An arginine projects from a helix of methylphosphotriester-DNA-protein-cysteine S-methyltransferase, the target in this study. The site around it combines a second arginine, several acidic residues and a patch of leucines and alanines. The binder is a 115-residue nanobody. All structures and effects on binding described here are computed rather than measured, and they may be mistaken.

Target sequence: MNRDDLVRLRRARDRMDREYAEPLDIDALARTALMSPGHFQRSFRAAYGETPYAYLMTRRIERAKALLRRGDLTVTEVCLAVGCTSLGSFSSRFTELVGETPSAYRARPHESGAAIPACVAKRLTRPSRHRIRTAEPDEAP

Starting nanobody: QLQLVESGGGLVQAGGSMRLSCAASRNVEKYVVGWHRQAPGKQRELVAKILGSVPQYADSVKGRFTISRDNTKNTVYLQMNSLKVEDTAVYYCAAFDVITEEYYWGQGTQVTVSS

Computed backbone of the complex, before any changes:
């Protein structure tokens, strides 16, 4: 097993994890891995067990679950936020992977940060950079 | 880091119009940007928000208010028409980063609708 190829593939995967909401660009990811597009796709599947597209869609749906659990975003907003361009395709893929529609998932109770009482939420969040500010919106749509 | 500055508030007669502006310190195209308002004795409520080109409105303002954006100026607008006394509130601009889940708030601008 070529250790350099695994490091290069990991760089491309890490880019996909950061940029999951961007359009899939196999040529750009292959360049990140210093591979041809064909070699990249075969090597990615061999290393991770799924195509780059399937990996990306799984990341998007996992993120969509987290955003839906917040309760302050609509299904349409979540679809756009994770980089999907078709609400119908998003809903079908979500249902396939999660086992229920995005609307049903959003509507049922979850153990998320949005459900934490204000006094507990204050203790769970520290004054810091923008990422962890606790100014949650009241009342989701 | 992200800073939001509201402008355009003030006094207006019922039935009148007013436009609020929210100028951002950097590009907010990938944020959920919108307005919330807080009237005396009431809780802060969402008025309108926009992500990309997709707007959402509170039922109480549908058909009267329009949210829009100008990405070249990093600015989001709220056009308020057919204003009512019950629209009187402090209006706050807010931006939500869907990646980091952080909120950024402006300082607020007073809108007063007189009868």
């Amino acid at each position: 097993m070529n250790r350099d190829d695994l490091v290069r593939l990991r760089r491309a995967r890490d880019r996909m994890d950061r940029e999951y909401a961007e359009p899939l660009d196999i040529d750009a990811l292959a360049r990140t891995a210093l591979m041809s597009p064909g070699h990249f796709q075969r090597s990615f599947r061999a290393a991770y067990g799924e195509t780059p597209y399937a990996y990306l869609m799984t990341r998007r749906i996992e993120r969509a679950k987290a955003l839906l659990r917040r309760g302050d975003l609509t299904v349409t907003e979540v679809c756009l936020a994770v980089g999907c361009t078709s609400l119908g395709s998003f809903s079908s893929r979500f249902t396939e992977l999660v086992g229920e529609t995005p609307s049903a998932y959003r509507a049922r109770p979850h153990e998320s940060g949005a459900a934490i009482p204000a006094c507990v939420a204050k203790r769970l969040t520290r004054p810091s950079r923008h990422r962890i500010r606790t100014a949650e919106p009241d009342e989701a749509p | 880091q992200l800073q939001l500055v509201e402008s355009g508030g003030g006094l207006v007669q019922a039935g009148g119009s007013m436009r609020l502006s929210c100028a951002a310190s950097r590009n907010v195209e990938k944020y959920v940007v919108g307005w919330h308002r807080q009237a005396p004795g009431k809780q802060r409520e969402l008025v309108a928000k926009i992500l990309g080109s997709v707007p959402q409105y509170a039922d109480s303002v549908k058909g009267r208010f329009t949210i829009s954006r100008d990405n070249t100026k990093n600015t989001v607008y709220l056009q308020m028409n057919s204003l009512k006394v019950e629209d009187t509130a402090v209006y706050y601009c807010a931006a939500f980063d869907v990646i980091t889940e952080e909120y950024y708030w402006g300082q607020g601008t007073q809108v007063t609708v007189s009868s």

Numbering runs sequentially along each chain, not by an antibody scheme. The arginine is target R63, which hydrogen-bonds to the backbone of V98 and I99 in the binder's CDR3. Binder E101 forms salt bridges with target R63 and R70, while binder K30 and K49 pair with target E22 and E77, respectively. Each trial is compared with the reference, the best design so far, which is initially the starting nanobody.

In trial 1, changing L to Y at position 51 and V to A at position 98 is predicted to make the nanobody bind far worse. In the reference, L51 of CDR2 rests against target E77, L80 and A81, and V98 also touches A81. The variant has no reliable placement on the target. Crowding by tyrosine or lost packing by alanine could be responsible, but their effects cannot be separated.

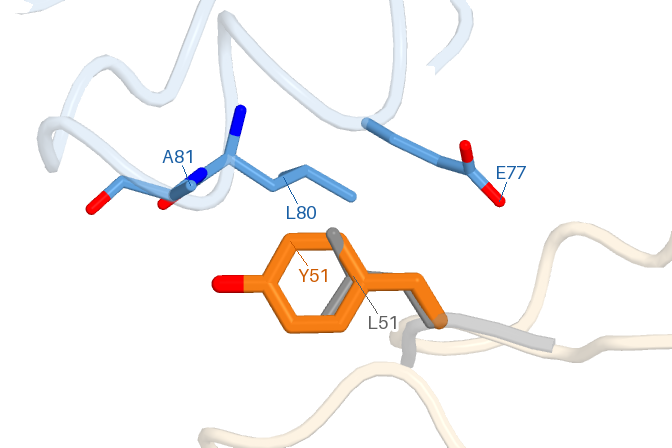
L to Y at position 51 is shown near target E77, L80 and A81, with the old side chain gray, the new one orange and target residues blue. Throughout, dashed lines are the polar contacts of just the one model drawn; the discussion ignores those that don't recur across predictions.

In trial 2, predicted binding after F to W at position 96 is far worse than that of the reference. F96 of CDR3 lies against target R70, whereas the tryptophan variant finds no dependable pose. Both rings can pack against arginine, so the difficulty probably lies in the larger indole's fit.

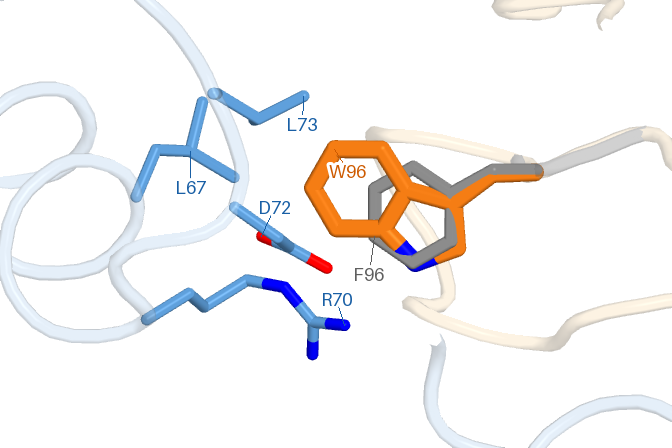
F to W at position 96 is overlaid on the reference pose, beside target L67, R70, D72 and L73.

In trial 3, K to L at position 49 greatly weakens modelled binding. K49 of CDR2 packs and forms a salt bridge with target E77, and hydrogen-bonds to the backbone of target D72. Leucine can supply neither polar interaction, which plausibly explains why the binding arrangement becomes uncertain.

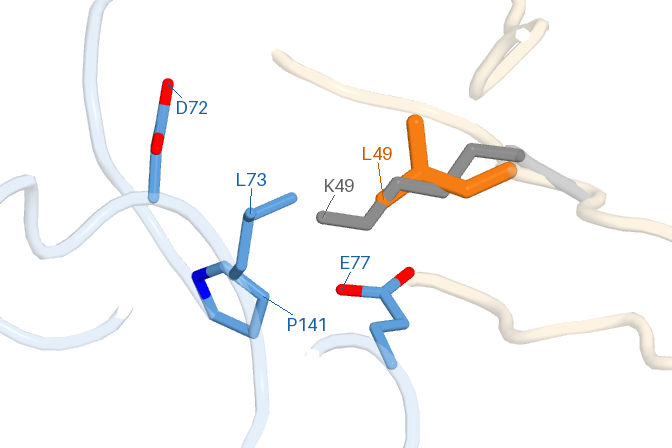
K to L at position 49 is overlaid on the reference pose, near target D72, L73 and E77.

Relative to the reference, G to K at position 52 in trial 4 makes the predicted interaction stronger. The CDR2 glycine has no persistent target contact, and the lysine only grazes target L80 in a shifted pose. So slight a contact does not explain the gain. This variant becomes the reference.

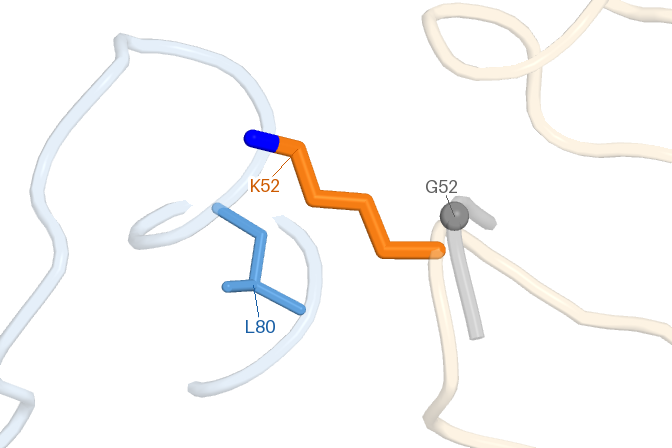
G to K at position 52 is shown beside target L80.

In trial 5, changing F to S at position 96 and I to M at position 99 is expected to make the nanobody bind far worse. The original side chains lie against target R70 and Y20, respectively, and the variant cannot be placed with confidence. Losing the aromatic face at R70 is a plausible cause, though methionine may contribute.

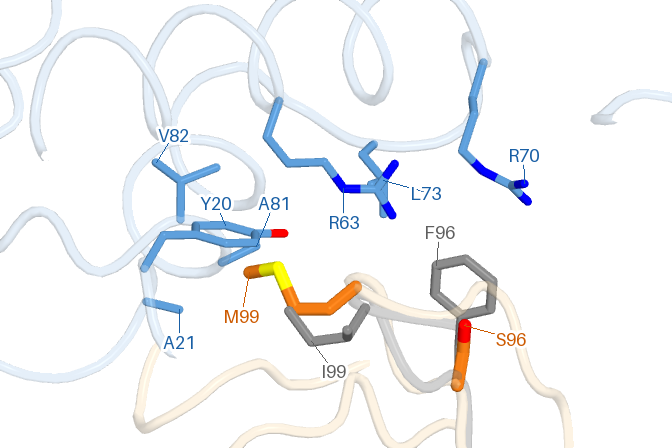
F to S at position 96 and I to M at position 99 are overlaid on the reference pose, near target Y20, R63 and R70.

In trial 6, computed binding after V to I at position 32 and Y to S at position 103 is worse than that of the reference. In CDR1, V32 brushes target L73, while I32 packs against target E77. In CDR3, Y103 skims target R70 and D72, while S103 keeps no steady contact. The pose shifts, and binder Q56 gains a hydrogen bond to target T74 and packing against E77. New contacts evidently need not mean a better design, and neither mutation is kept.

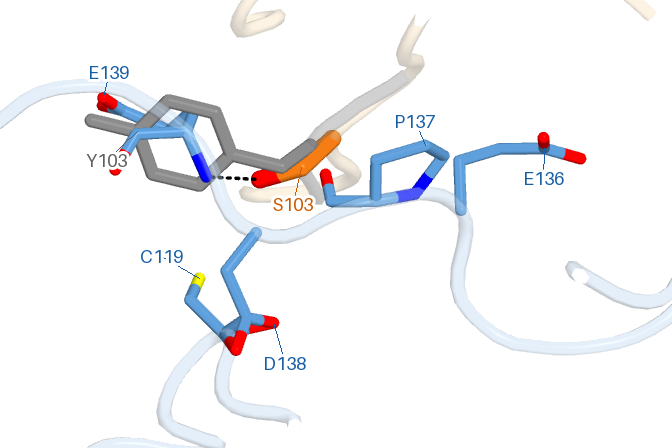
Y to S at position 103 is shown with the old binder overlaid on the new pose, near target C119 and E136 to E139.

In trial 7, I to W at position 99 sharply weakens predicted binding. I99 leans on target Y20 while its backbone hydrogen-bonds to target R63. With tryptophan, no trustworthy pose emerges, suggesting that this part of the site accommodates a bulky ring poorly.

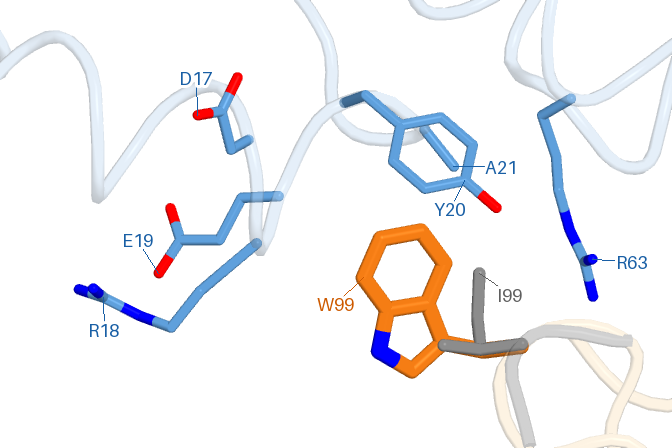
I to W at position 99 is overlaid on the reference pose, near target Y20, A21 and R63.

Relative to the reference, L to K at position 51 and V to E at position 98 in trial 8 make the modelled interaction far weaker. Binder L51 and V98 together cover target L80 and A81, and the variant's placement is unresolved. Burying charges against this nonpolar patch would probably be costly, although neither mutation is tested alone.

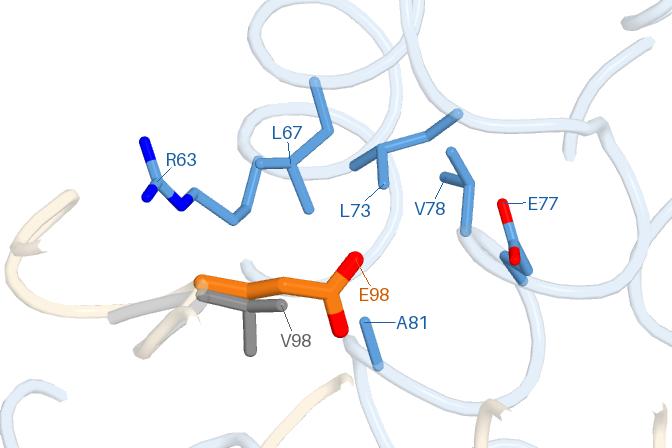
V to E at position 98 is overlaid on the reference pose, near target R63, L67, E77 and A81.

In trial 9, changing K to L at position 49 and V to I at position 98 is predicted to make the nanobody bind far worse. No reliable pose replaces the one in which K49 holds target D72 and E77, and V98 meets target R63 and A81. The lysine mutation was damaging by itself in trial 3, so this result says little about isoleucine.

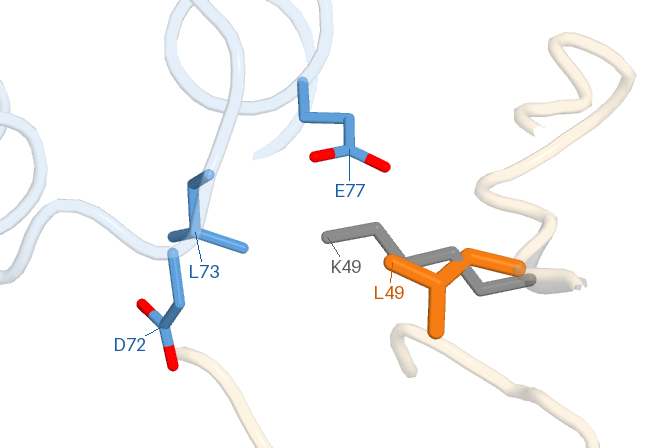
K to L at position 49 is overlaid on the reference pose, beside target D72, L73 and E77.

In trial 10, predicted binding after K to G at position 30 is worse than that of the reference. The salt bridge from CDR1 to target E22 disappears, and glycine makes no lasting contact. In the shifted pose, binder K52 hydrogen-bonds to the backbone of target L80, and binder Q56 engages target T74 and E77. These gains apparently fail to offset the lost charge pair.

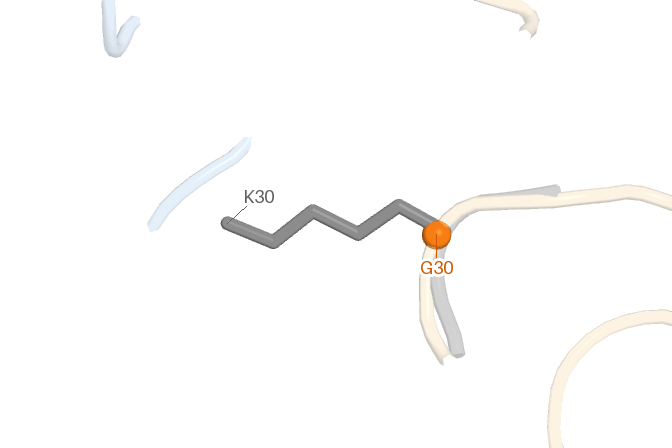
K to G at position 30 is shown with the old binder overlaid on the new pose and no target residue close enough to draw.

In trial 11, F to R at position 96 with I to E at position 99 greatly weakens computed binding. Side chains that packed against target R70 and Y20 become charged, and the complex is no longer well defined. Repulsion between the new arginine and R70 is one possible cause, but the glutamate's share is unknown.

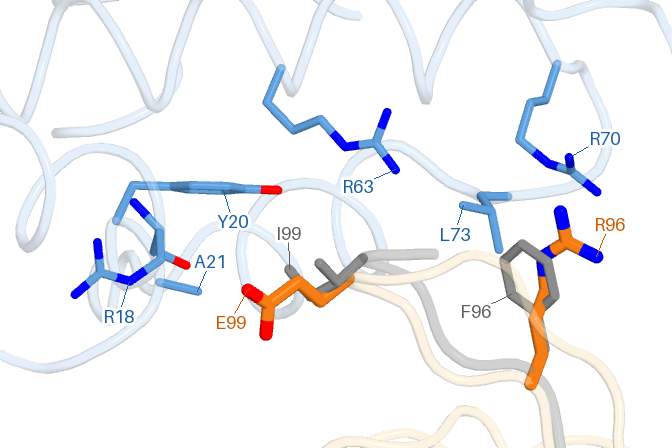
F to R at position 96 and I to E at position 99 are overlaid on the reference pose, near target Y20, R63 and R70.

Relative to the reference, F to W at position 96 and V to Y at position 98 in trial 12 make the predicted interaction far weaker. Both mutations add bulk where CDR3 meets target R70 and A81, and the variant has no convincing pose. Tryptophan alone had a similar effect in trial 2, so tyrosine cannot be judged separately.

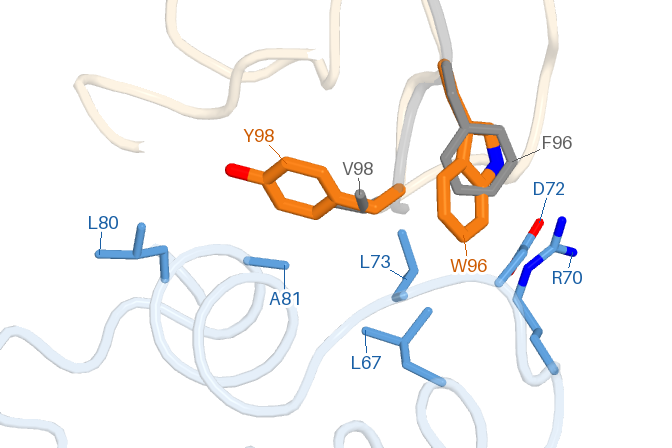
F to W at position 96 and V to Y at position 98 are overlaid on the reference pose, near target L67, R70, L80 and A81.

In trial 13, I to Q at position 99 leaves the nanobody predicted to bind about as well as before. The pose shifts and packing against target Y20 is lost, but the backbone hydrogen bond to target R63 persists. A hydrophobic side chain therefore seems dispensable here, and tryptophan's difficulty more likely reflects size or shape. The reference retains I99.

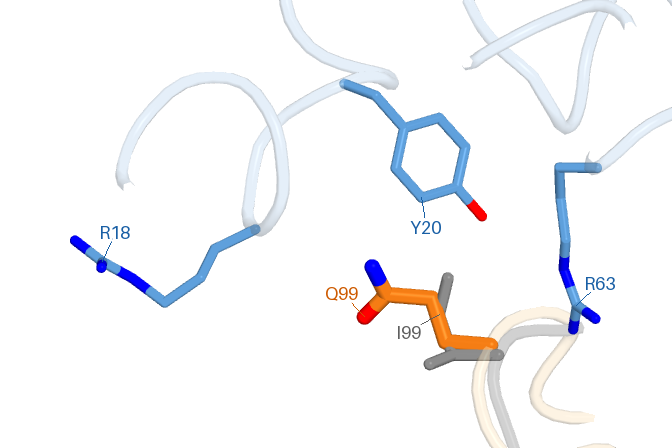
I to Q at position 99 is shown with the old binder overlaid on the new pose, near target R18, Y20 and R63.

In trial 14, modelled binding after K to F at position 52 and V to P at position 98 is better than that of the reference. In a shifted pose, F52 packs against target L80, which lysine only grazed. P98 preserves the contact with target A81 and the backbone hydrogen bond to R63, as proline's carbonyl remains an acceptor, and it also reaches target L67. Fuller nonpolar coverage or a stiffer CDR3 may explain the gain, though neither mutation can be credited alone. Both are carried forward.

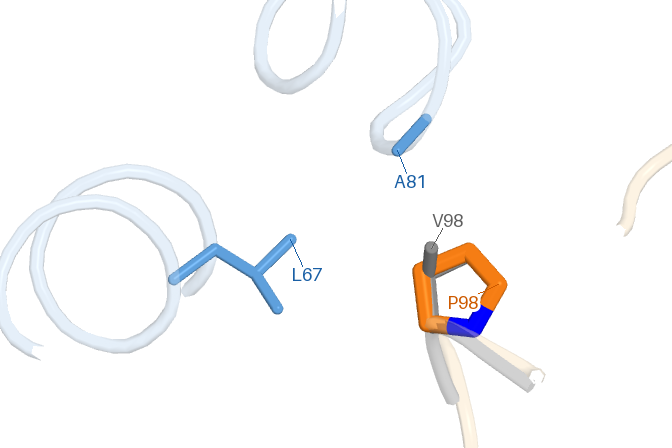
V to P at position 98 is shown with the old binder overlaid on the new pose, beside target L67 and A81.

In trial 15, V to L at position 54 with Q to S at position 56 strengthens predicted binding. In CDR2, V54 touches only target L80, while the longer leucine also reaches T76 and E77. Q56 rests against target T74, whereas serine just brushes E77. As the pose shifts, binder F96 gains target L67, and binder I99 gains target A21 but loses its backbone hydrogen bond to R63. Broader packing may outweigh that loss. Both mutations enter the reference.

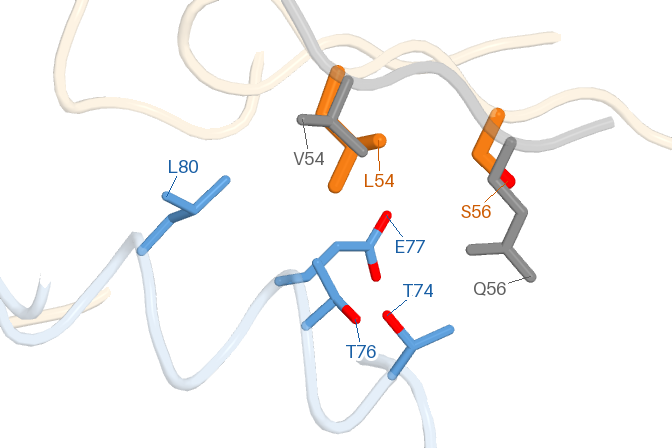
V to L at position 54 and Q to S at position 56 are shown with target T74, T76, E77 and L80.

Relative to the reference, K to Y at position 49 and F to W at position 96 in trial 16 make the computed interaction far weaker. K49 had held target D72 and E77, and F96 had covered target L67 and R70. The variant cannot be positioned reliably, consistent with the earlier costs of removing this charge and enlarging this ring.

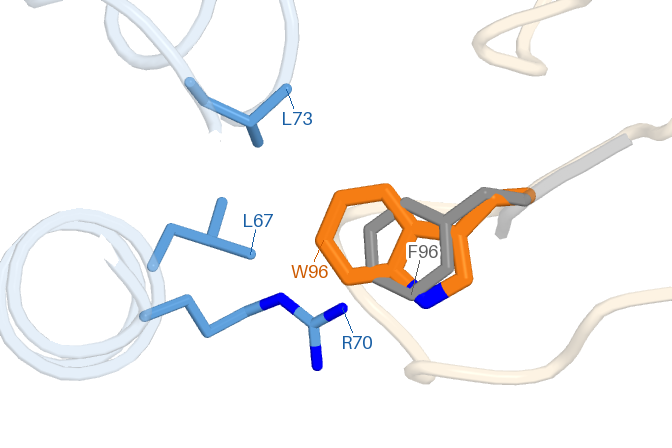
F to W at position 96 is overlaid on the reference pose, beside target L67, R70 and L73.

The best design overall comes from trial 15. It differs from the start by F52, L54, S56 and P98, has a confidently modelled interface and is predicted to bind far better.

Final nanobody: QLQLVESGGGLVQAGGSMRLSCAASRNVEKYVVGWHRQAPGKQRELVAKILFSLPSYADSVKGRFTISRDNTKNTVYLQMNSLKVEDTAVYYCAAFDPITEEYYWGQGTQVTVSS

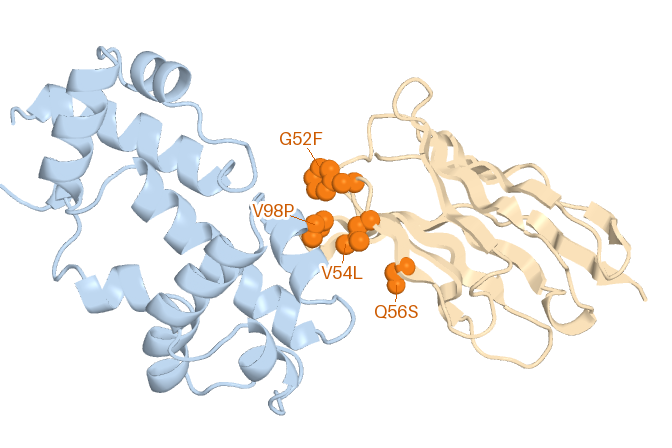
The whole final complex shows the target in pale blue, the binder in pale orange and the side chains that differ from the start as orange spheres.

Against this target, the predictions favor nonpolar packing flanked by complementary charges. On the binder, the charges are K49 for target E77 and the D72 backbone, K30 for target E22, and E101 for target R63 and R70, although E101 is never varied. The favored packing places binder L51, F52 and L54 around target L80, a phenylalanine at position 96 against target L67 and R70, and a compact proline at position 98 against target L67 and A81, with its backbone available to R63. Support for the residues at positions 51, 54, 56 and 98, and for F52, comes only from paired mutations. Binder position 99 accepts isoleucine or, in the one setting tested, glutamine.

The predictions disfavor removing the lysine at binder position 30 or 49 and placing tryptophan at 96 or 99. With less certainty, they also argue against small or charged replacements for F96, and against charges or large rings at positions 51 and 98.